# Side chains at the interface of a minibinder and a DUF2620 protein

The target, a DUF2620 family protein from Erysipelotrichaceae (possibly one domain of it): MLKIECCGLTALQTKQIIEKKFPGLVETSLDPDMIAARKVKSGDVDFYLGSCMTGGGGSIATAIMVLGYGNCLTVSKQGNCPNEKQIRHLIYSGNHKAFGYVKTHTEQVVPALVQALIDKSEGKPE

The starting design, a 67-residue minibinder with three helices: SDEDMEEFKPDFTEDVLMFGEENGIPESRVRRVADKMLNVVKDYFDGKASEDEAMRKFAEYRRALMQ

The two are predicted to dock like this:
Amino acid sequence: MLKIECCGLTALQTKQIIEKKFPGLVETSLDPDMIAARKVKSGDVDFYLGSCMTGGGGSIATAIMVLGYGNCLTVSKQGNCPNEKQIRHLIYSGNHKAFGYVKTHTEQVVPALVQALIDKSEGKPE
Amino acid sequence: SDEDMEEFKPDFTEDVLMFGEENGIPESRVRRVADKMLNVVKDYFDGKASEDEAMRKFAEYRRALMQ
């Protein structure tokens, strides 16, 4: 079972989407950004999902400081919301622990992002 | 890397400016706070501040935007 910290401007919306679409597959938490990032760093939690205004990294800045720039990925930016296939490719192309997305992209990004993380954790091909 | 930090700075600044605009915070105040937050990140990666110290200052500046 994957453990995911839901952070940023739409953290509650992210949590609700995951709980509705992936029951029994993901355990979600709503911790303050610093606590969430530290739990991911320690391995207590698997991933950090953070929403922000433009995709510029505002909500993942805490994750970047705790986890390092190379462990964090911006999935979407204002004016550029990737589709499910593009998101899946991003996830399979790296081993990032924290993911940033624009708050208005939450409903498009979160299902595809979490599905890719689940599939990759189960050893499924891209 | 230093190249990644150079890409992060303008992206972070844009994000905070949009946050301020949505919340009615004067732009000059948003820019001043964003610069301070970026300096905290830079000082941390330069080894000039501990993780706890950097996080505390970063959170303090973020709260200052919300007053």
């Amino acid at each position: 079972m994957l453990k995911i910290e839901c952070c940023g401007l739409t953290a509650l919306q992210t949590k609700q989407i995951i709980e509705k679409k992936f029951p029994g597959l993901v355990e979600t938490s709503l911790d303050p950004d610093m606590i969430a990032a530290r739990k991911v760093k320690s391995g207590d939690v698997d991933f950090y999902l953070g929403s922000c205004m433009t995709g510029g990294g505002g909500s993942i800045a805490t994750a970047i400081m705790v986890l390092g720039y190379g462990n964090c990925l911006t999935v979407s930016k204002q004016g550029n919301c990737p589709n499910e296939k593009q998101i899946r490719h991003l996830i399979y192309s790296g081993n990032h622990k924290a993911f940033g997305y624009v708050k208005t992209h939450t409903e498009q990004v979160v299902p595809a992002l979490v599905q890719a993380l689940i599939d990759k954790s189960e050893g499924k091909p891209e | 890397s230093d190249e990644d930090m150079e890409e992060f700075k303008p992206d972070f600044t844009e994000d905070v400016l949009m946050f301020g605009e949505e919340n009615g915070i004067p732009e000059s105040r948003v820019r001043r706070v964003a610069d301070k937050m970026l300096n905290v990140v830079k000082d941390y990666f330069d080894g000039k501040a501990s993780e706890d110290e950097a996080m505390r200052k970063f959170a303090e500046y973020r709260r200052a935007l919300m007053q």

The site includes a glycine-rich target loop, Met53 to Gly58, and a largely nonpolar helical surface formed by Met34, Ala61, Thr62, Ile64, Met65, Val66 and Tyr69. The target also presents the charged side chains Asp33, Arg38, Lys41, Lys77 and Lys103.

All structures and binding effects here are computed by a model, not measured. Each candidate carries substitutions in the binder and is compared with the parent, the best design so far.

## The glycine-rich loop and its surroundings

Candidate 1 combines p.Asp11Tyr and p.Val41Trp. In helix 1, Asp11 lies against target Gly56 and forms a salt bridge with target Lys77; in helix 2, Val41 touches target Met65. Predicted affinity falls, and the model cannot place the binder reliably. The lost charge pair or crowding by tryptophan could be responsible.

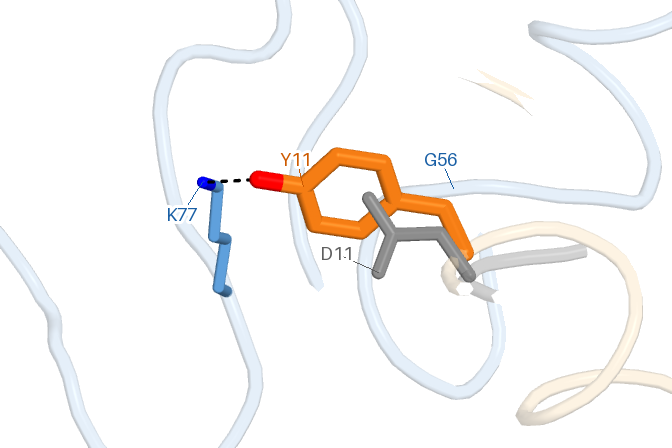
Binder p.Asp11Tyr near target Gly56 and Lys77, with the old side chain gray, the new one orange and target residues blue. Throughout, dashed lines are the polar contacts of just the one model drawn; the text goes by what most predictions agree on, which may be fewer bonds.

Candidate 2 reverses two charges with p.Glu14Arg and p.Glu22Arg. Glu14 contacts target Thr54, while Glu22 touches target Met53 and pairs with target Lys103. The predicted effect is negative. No dependable binding geometry emerges, though repulsion between binder Arg22 and that lysine is a plausible contributor.

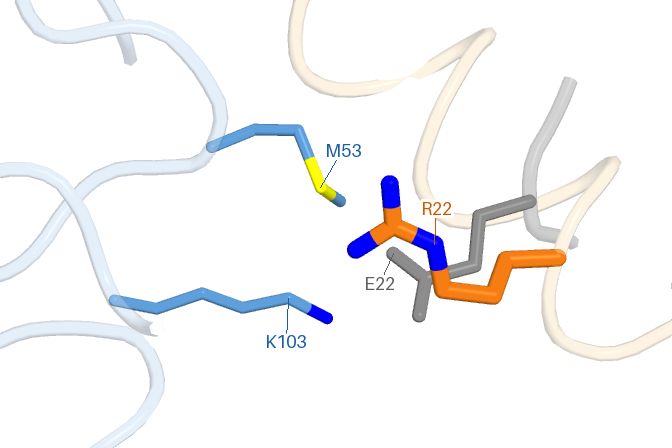
Binder p.Glu22Arg beside target Met53 and Lys103.

Candidate 3 carries p.Phe12Gly and p.Asp15Ser. Phe12 covers target Gly57, Gly58 and Ala61. Asp15 nestles against target Cys52, Met53 and Gly56, hydrogen bonding to the loop backbone at Met53, Thr54 and Gly58 and to the Thr54 side chain. The pair is computed to be unfavorable, with the binder's position uncertain. Glycine removes a broad ring and tends to weaken helices, while serine probably cannot replace a carboxylate among backbone amides.

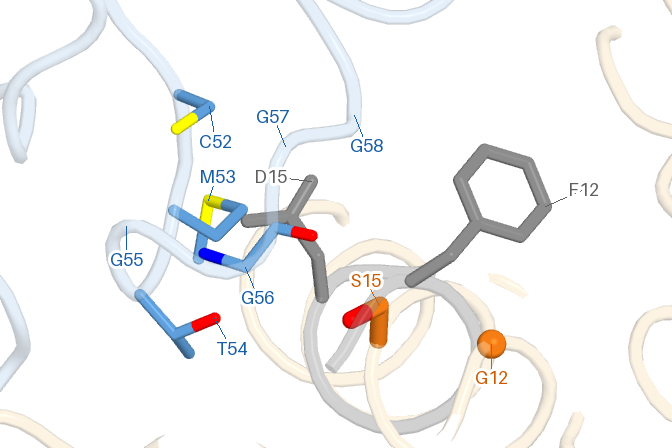
Binder p.Asp15Ser and p.Phe12Gly, overlaid on the parent's pose, with target Cys52 through Gly58.

Candidate 4 introduces p.Lys9Ala and p.Lys57Leu, replacing lysines that make no persistent contact with the target. Predicted affinity is essentially unchanged, and the parent stays. Neither new residue engages the target, which likely explains the indifference, although binder Phe58 gains a contact with target Gly58.

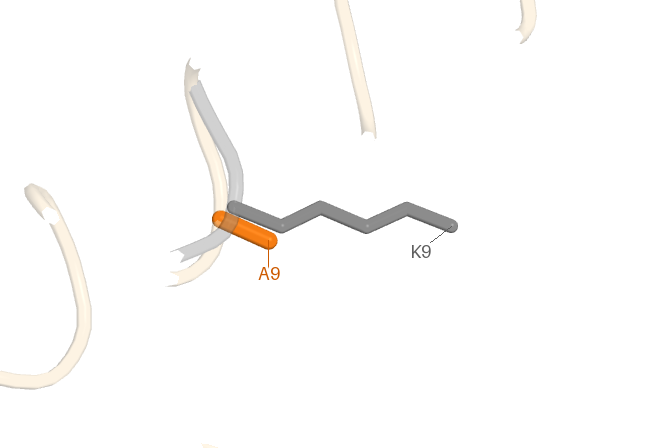
Binder p.Lys9Ala, with no target residue near enough to draw.

Candidate 5 pairs p.Glu22Trp with p.Tyr44Leu. Glu22 meets target Met53 and Lys103, and Tyr44 rests on target Met65 while hydrogen bonding to its backbone. The predicted effect is neutral, and neither substitution is kept. Trp22 and Leu44 still touch their respective methionines, but the salt bridge and hydrogen bond disappear, and binder Glu7 gains a hydrogen bond to target Tyr69. The lost polar interactions may be dispensable or offset by other changes.

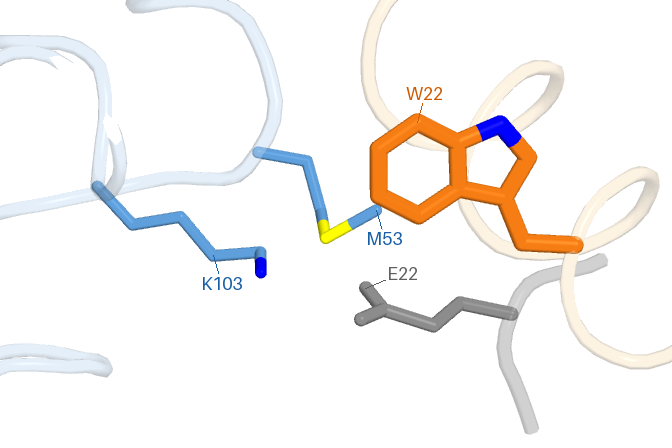
Binder p.Glu22Trp with target Met53 and Lys103.

Candidate 6 installs p.Phe12Tyr and p.Glu22Tyr. Phe12 lies over target Gly57, Gly58 and Ala61, and Glu22 reaches target Met53 and Lys103. Predicted affinity falls, and the complex is poorly defined. Since binder position 22 accepts an aromatic ring in candidate 5, suspicion leans toward Tyr12, whose hydroxyl may find no room against the loop.

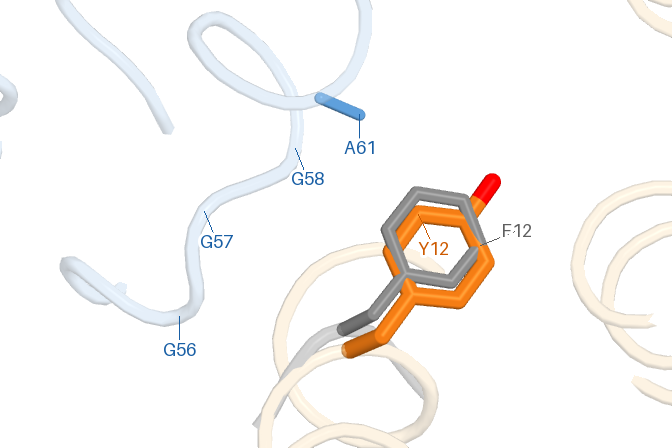
Binder p.Phe12Tyr, overlaid on the parent's pose, near target Gly56, Gly57, Gly58 and Ala61.

## The target's methionines and nearby charges

Candidate 7 makes p.Met18Glu and p.Phe45Ser. Met18 leans on target Met53 and Thr54, and Phe45 on target Ile64. The combination is computed to be unfavorable and yields no trustworthy pose. Serine may leave nonpolar surface uncovered, though its effect cannot be separated here from that of the new charge.

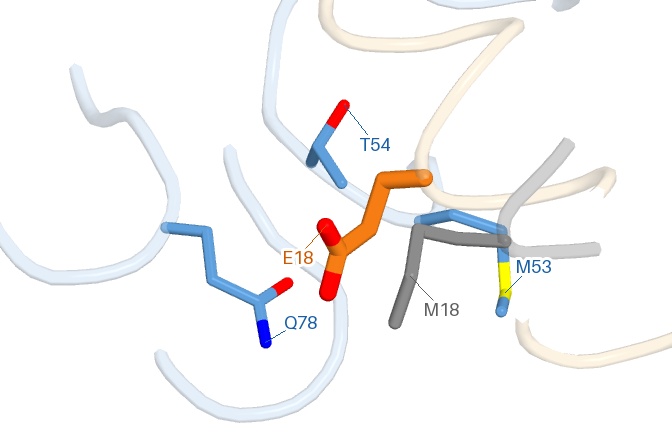
Binder p.Met18Glu near target Met53, Thr54 and Gln78.

Candidate 8 joins p.Asp15Arg to p.Met55Gln. Asp15 hydrogen bonds to the target loop, while Met55, in helix 3, sits among target Met34, Thr62, Met65 and Val66. The predicted effect is negative, and the new contacts are unresolved. Arginine seems too long and oppositely charged for the aspartate's niche, and glutamine brings a polar amide to a mostly hydrophobic patch.

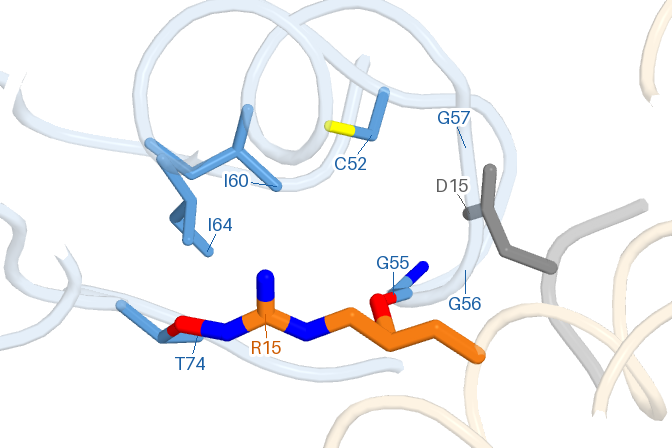
Binder p.Asp15Arg with target Cys52, Gly55, Gly56, Gly57, Ile60, Ile64 and Thr74.

In candidate 9, the substitutions are p.Asp4Thr and p.Glu51Lys. Asp4 touches target Tyr69, and Glu51 forms salt bridges with target Arg38 and Lys41. Predicted affinity falls, with no settled placement of the binder. Lysine at position 51 probably turns attraction into repulsion, although the threonine may also contribute.

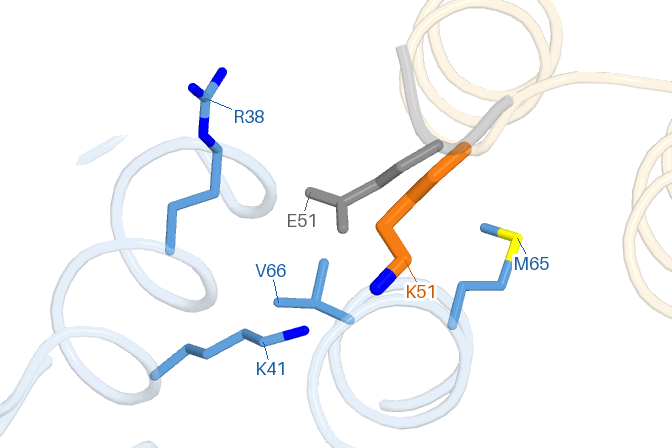
Binder p.Glu51Lys near target Arg38, Lys41, Met65 and Val66.

Candidate 10 combines p.Met18Glu and p.Met55Leu. Met18 contacts target Met53 and Thr54; Met55 contacts target Met34, Thr62, Met65 and Val66. Predicted affinity rises sharply, and this candidate becomes the parent.

Glu18 keeps the old neighbors, and Leu55 keeps all but Thr62. Elsewhere, binder Asp15 gains a hydrogen bond to the backbone of target Gly57, binder Phe45 reaches target Met65, and binder Phe58 meets target Gly58. Leucine, hydrophobic but less flexible than methionine, may seat the helices better, though neither substitution can take sole credit. The presence of Glu18 here also suggests that p.Phe45Ser is the liability in candidate 7.

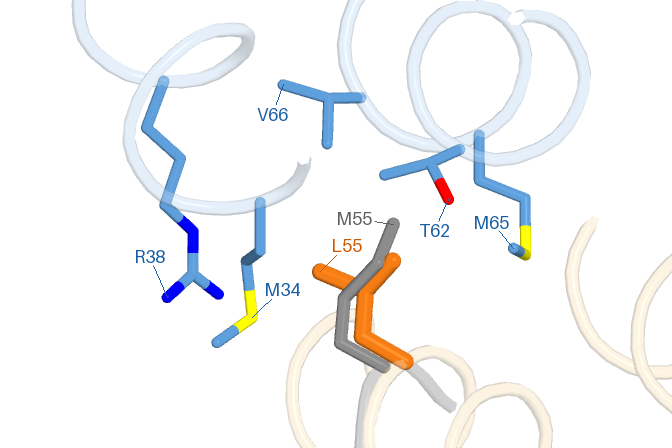
Binder p.Met55Leu among target Met34, Arg38, Thr62, Met65 and Val66.

Candidate 11 applies p.Asp52Glu and p.Leu55His to this parent. Asp52 pairs with target Arg38, and Leu55 fits against target Met34, Met65 and Val66. The predicted effect is strongly negative, and the model finds no convincing arrangement. Glutamate preserves the charge, so the likelier cause is polar histidine in a nonpolar patch, echoing the glutamine of candidate 8.

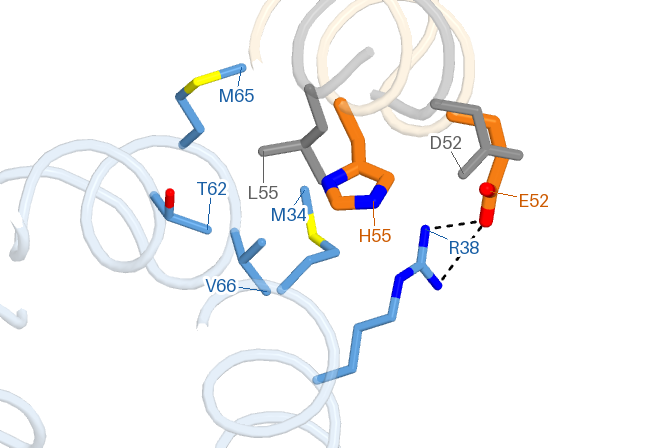
Binder p.Leu55His and p.Asp52Glu with target Met34, Arg38, Thr62, Met65 and Val66.

## Where the target loop meets the helix

Candidate 12 carries p.Phe8Ser and p.Asp15His. Phe8 lies against target Ala61, Ile64 and Tyr69. In this parent, Asp15 hydrogen bonds to target Met53, Thr54 and Gly57 and also touches Gly56. The pair is computed to be highly unfavorable, leaving the binding mode unclear. Serine gives up the ring's nonpolar surface, and histidine probably fits the loop's hydrogen bond donors poorly.

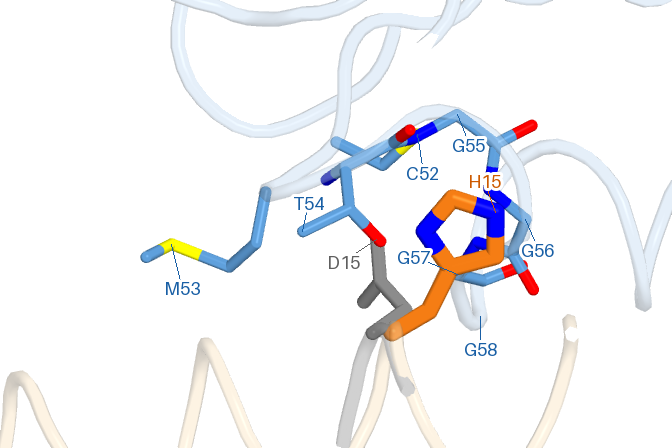
Binder p.Asp15His, overlaid on the parent's pose, beside target Cys52 through Gly58.

Candidate 13 couples p.Asp15His with p.Glu51Ser, replacing the loop-bound aspartate and the glutamate that pairs with target Arg38 and Lys41. Predicted affinity falls steeply, and no reliable complex results. Every replacement of Asp15 accompanies a loss, consistent with a need for a compact carboxylate, although each comes with a second substitution.

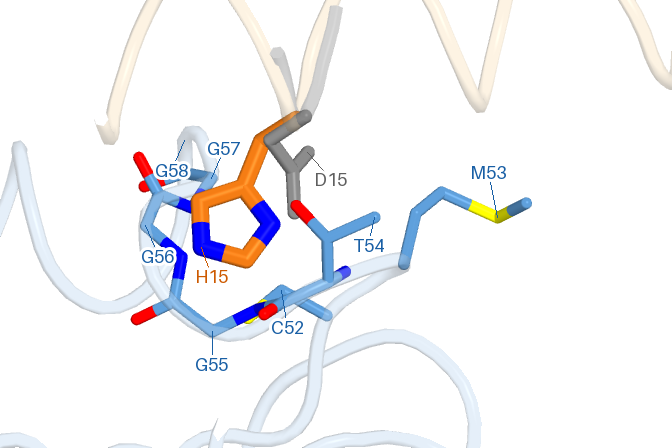
Binder p.Asp15His from candidate 13, set on the parent's pose, with target Cys52 through Gly58.

Candidate 14 exchanges rings for branched chains through p.Phe8Ile and p.Phe58Leu. Binder Phe8 contacts target Ala61, Ile64 and Tyr69; binder Phe58 contacts target Gly58, Ala61 and Met65. The predicted effect is large and negative, with the pose in doubt. The smaller side chains may fail to fill the space over the target's alanine and glycine, so hydrophobicity alone seems insufficient.

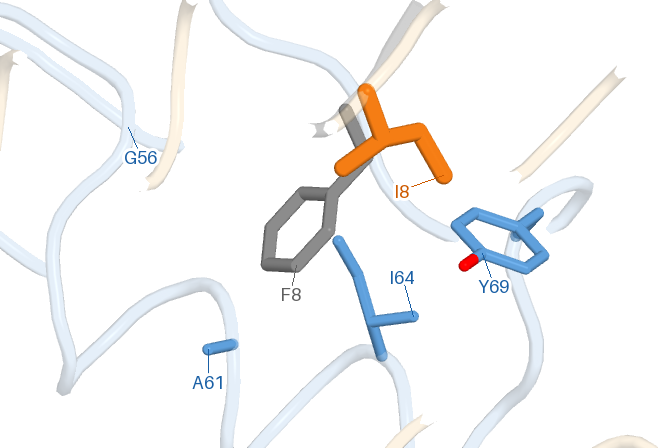
Binder p.Phe8Ile, overlaid on the parent's pose, near target Gly56, Ala61, Ile64 and Tyr69.

Candidate 15 makes p.Asp4Glu and p.Phe8Leu. Both original residues touch target Tyr69, and Phe8 also covers target Ala61 and Ile64. Predicted affinity falls markedly. Glu4 still meets the tyrosine, but Leu8 loses the ring's partners and only grazes target Gly56, while binder Phe45 loses target Met65. Leucine apparently cannot span the surface that phenylalanine covers.

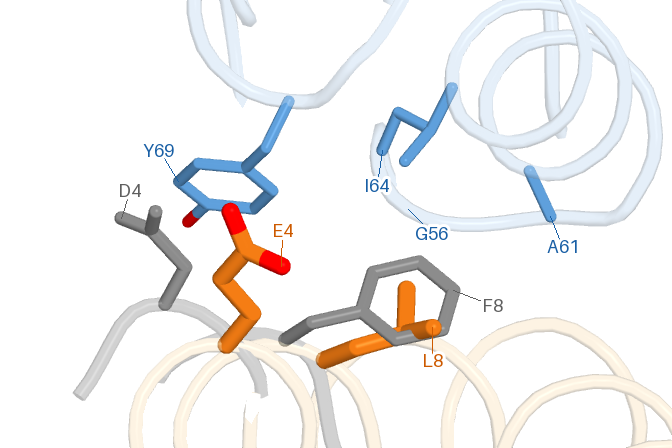
Binder p.Phe8Leu and p.Asp4Glu with target Gly56, Ala61, Ile64 and Tyr69.

Candidate 16 makes p.Asp4Glu and p.Phe58Tyr. Asp4 touches target Tyr69, and Phe58 rests on target Gly58, Ala61 and Met65. The pair is computed to be highly favorable, and both substitutions pass into the new parent.

Glu4 retains target Tyr69, while Tyr58 contacts target Ala61 and Met65. Along the loop, binder Asp11 gains contact with target Gly56, and binder Phe12 gains a backbone-to-backbone hydrogen bond to that glycine and a contact with target Gly58. Binder Asp15 gives up its interactions with target Gly57 and the hydrogen bond from its own backbone to target Thr54. The new hydroxyl shows no hydrogen bond to the target, so the benefit may come indirectly from this reseating. Neither substitution is tested alone.

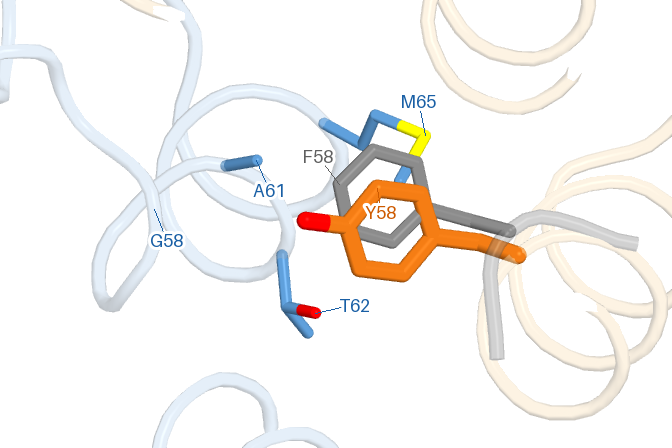
Binder p.Phe58Tyr near target Gly58, Ala61, Thr62 and Met65.

## Around target Met65 and Thr54

Candidate 17 introduces p.Tyr44Thr and p.Ala54Gly. Tyr44 lies on target Met65 and hydrogen bonds to its backbone, while binder Ala54 only brushes it. The predicted effect is negative. Thr44 keeps the contact without the hydrogen bond, and Gly54 remains marginal. Binder Phe45 loses target Ile64 and Met65, although binder Glu51 and Ala59 gain target Val66 and Met34, respectively. Because candidate 5 loses the same hydrogen bond at no net cost, poorer packing or the lower helix propensity of threonine and glycine is a likelier explanation.

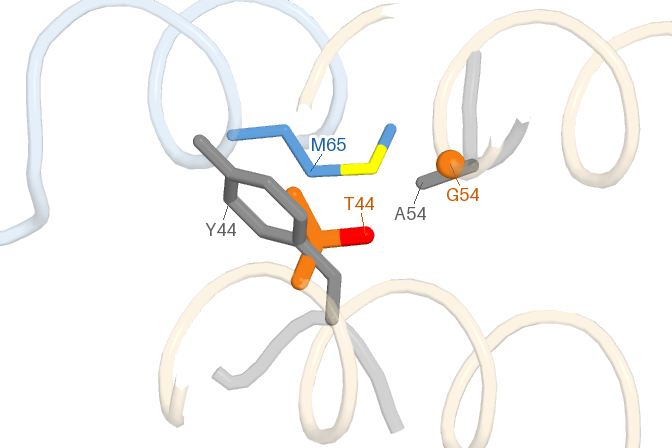
Binder p.Tyr44Thr and p.Ala54Gly beside target Met65.

Candidate 18 combines p.Glu14Lys and p.Val40Ala. Glu14 makes only glancing contact with target Thr54 and Gln78, and Val40 has no consistent target partner. Predicted affinity falls sharply. Lys14 settles against target Thr54, and Ala40 stays out of contact. Binder Glu18 gains a hydrogen bond to target Gln78, and binder Tyr58 gains one to the backbone of target Gly58, but binder Phe45 loses target Met65 and Tyr69. These mixed changes do not readily explain so large a loss. Positive charge at position 14, also present in candidate 2, or weaker packing within the binder may contribute.

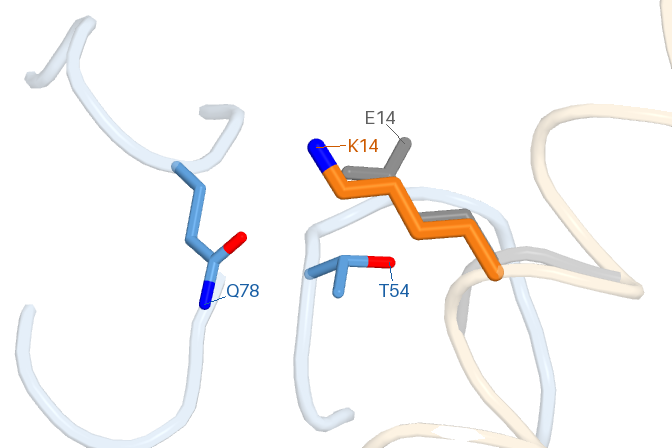
Binder p.Glu14Lys near target Thr54 and Gln78.

## The whole interface

The best design overall is candidate 16: SDEEMEEFKPDFTEDVLEFGEENGIPESRVRRVADKMLNVVKDYFDGKASEDEALRKYAEYRRALMQ

It carries p.Asp4Glu, p.Met18Glu, p.Met55Leu and p.Phe58Tyr. Its predicted affinity is far above that of the starting design, and its interface is modelled with confidence.

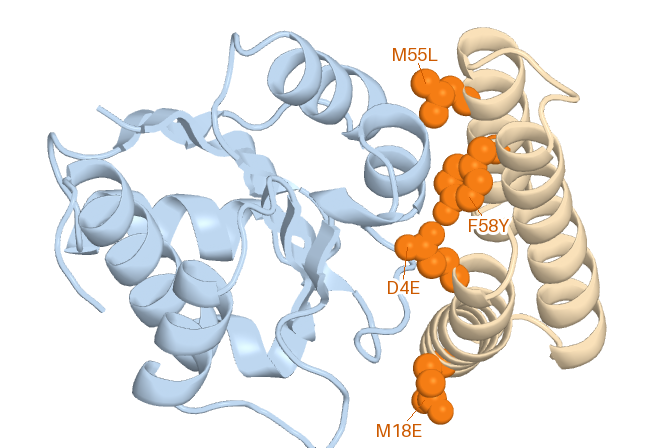
The final complex, with the target pale blue, the binder pale orange and side chains that differ from the start as orange spheres.

At the target's glycine-rich loop, the predictions favor a short carboxylate at binder position 15 to accept backbone hydrogen bonds, with phenylalanine at 12 alongside. On the target's nonpolar helical surface, they favor binder Phe8, Phe45 and Tyr58, with Leu55 against target Met34, Met65 and Val66. They also favor acidic partners for the target's basic residues: binder Asp11 for target Lys77, and binder Glu51 and Asp52 for the target's Arg38 and Lys41 patch. Glutamates at binder positions 4 and 18 belong to the favored combination, while positions 9, 22, 44 and 57 tolerate some change.

Since all substitutions come in pairs, these individual preferences remain inferences. Taken together, the predictions argue against shrinking the aromatic side chains at binder positions 8, 12, 45 and 58, replacing Asp15, putting a polar residue at 55, or placing positive charge at 14 or 51.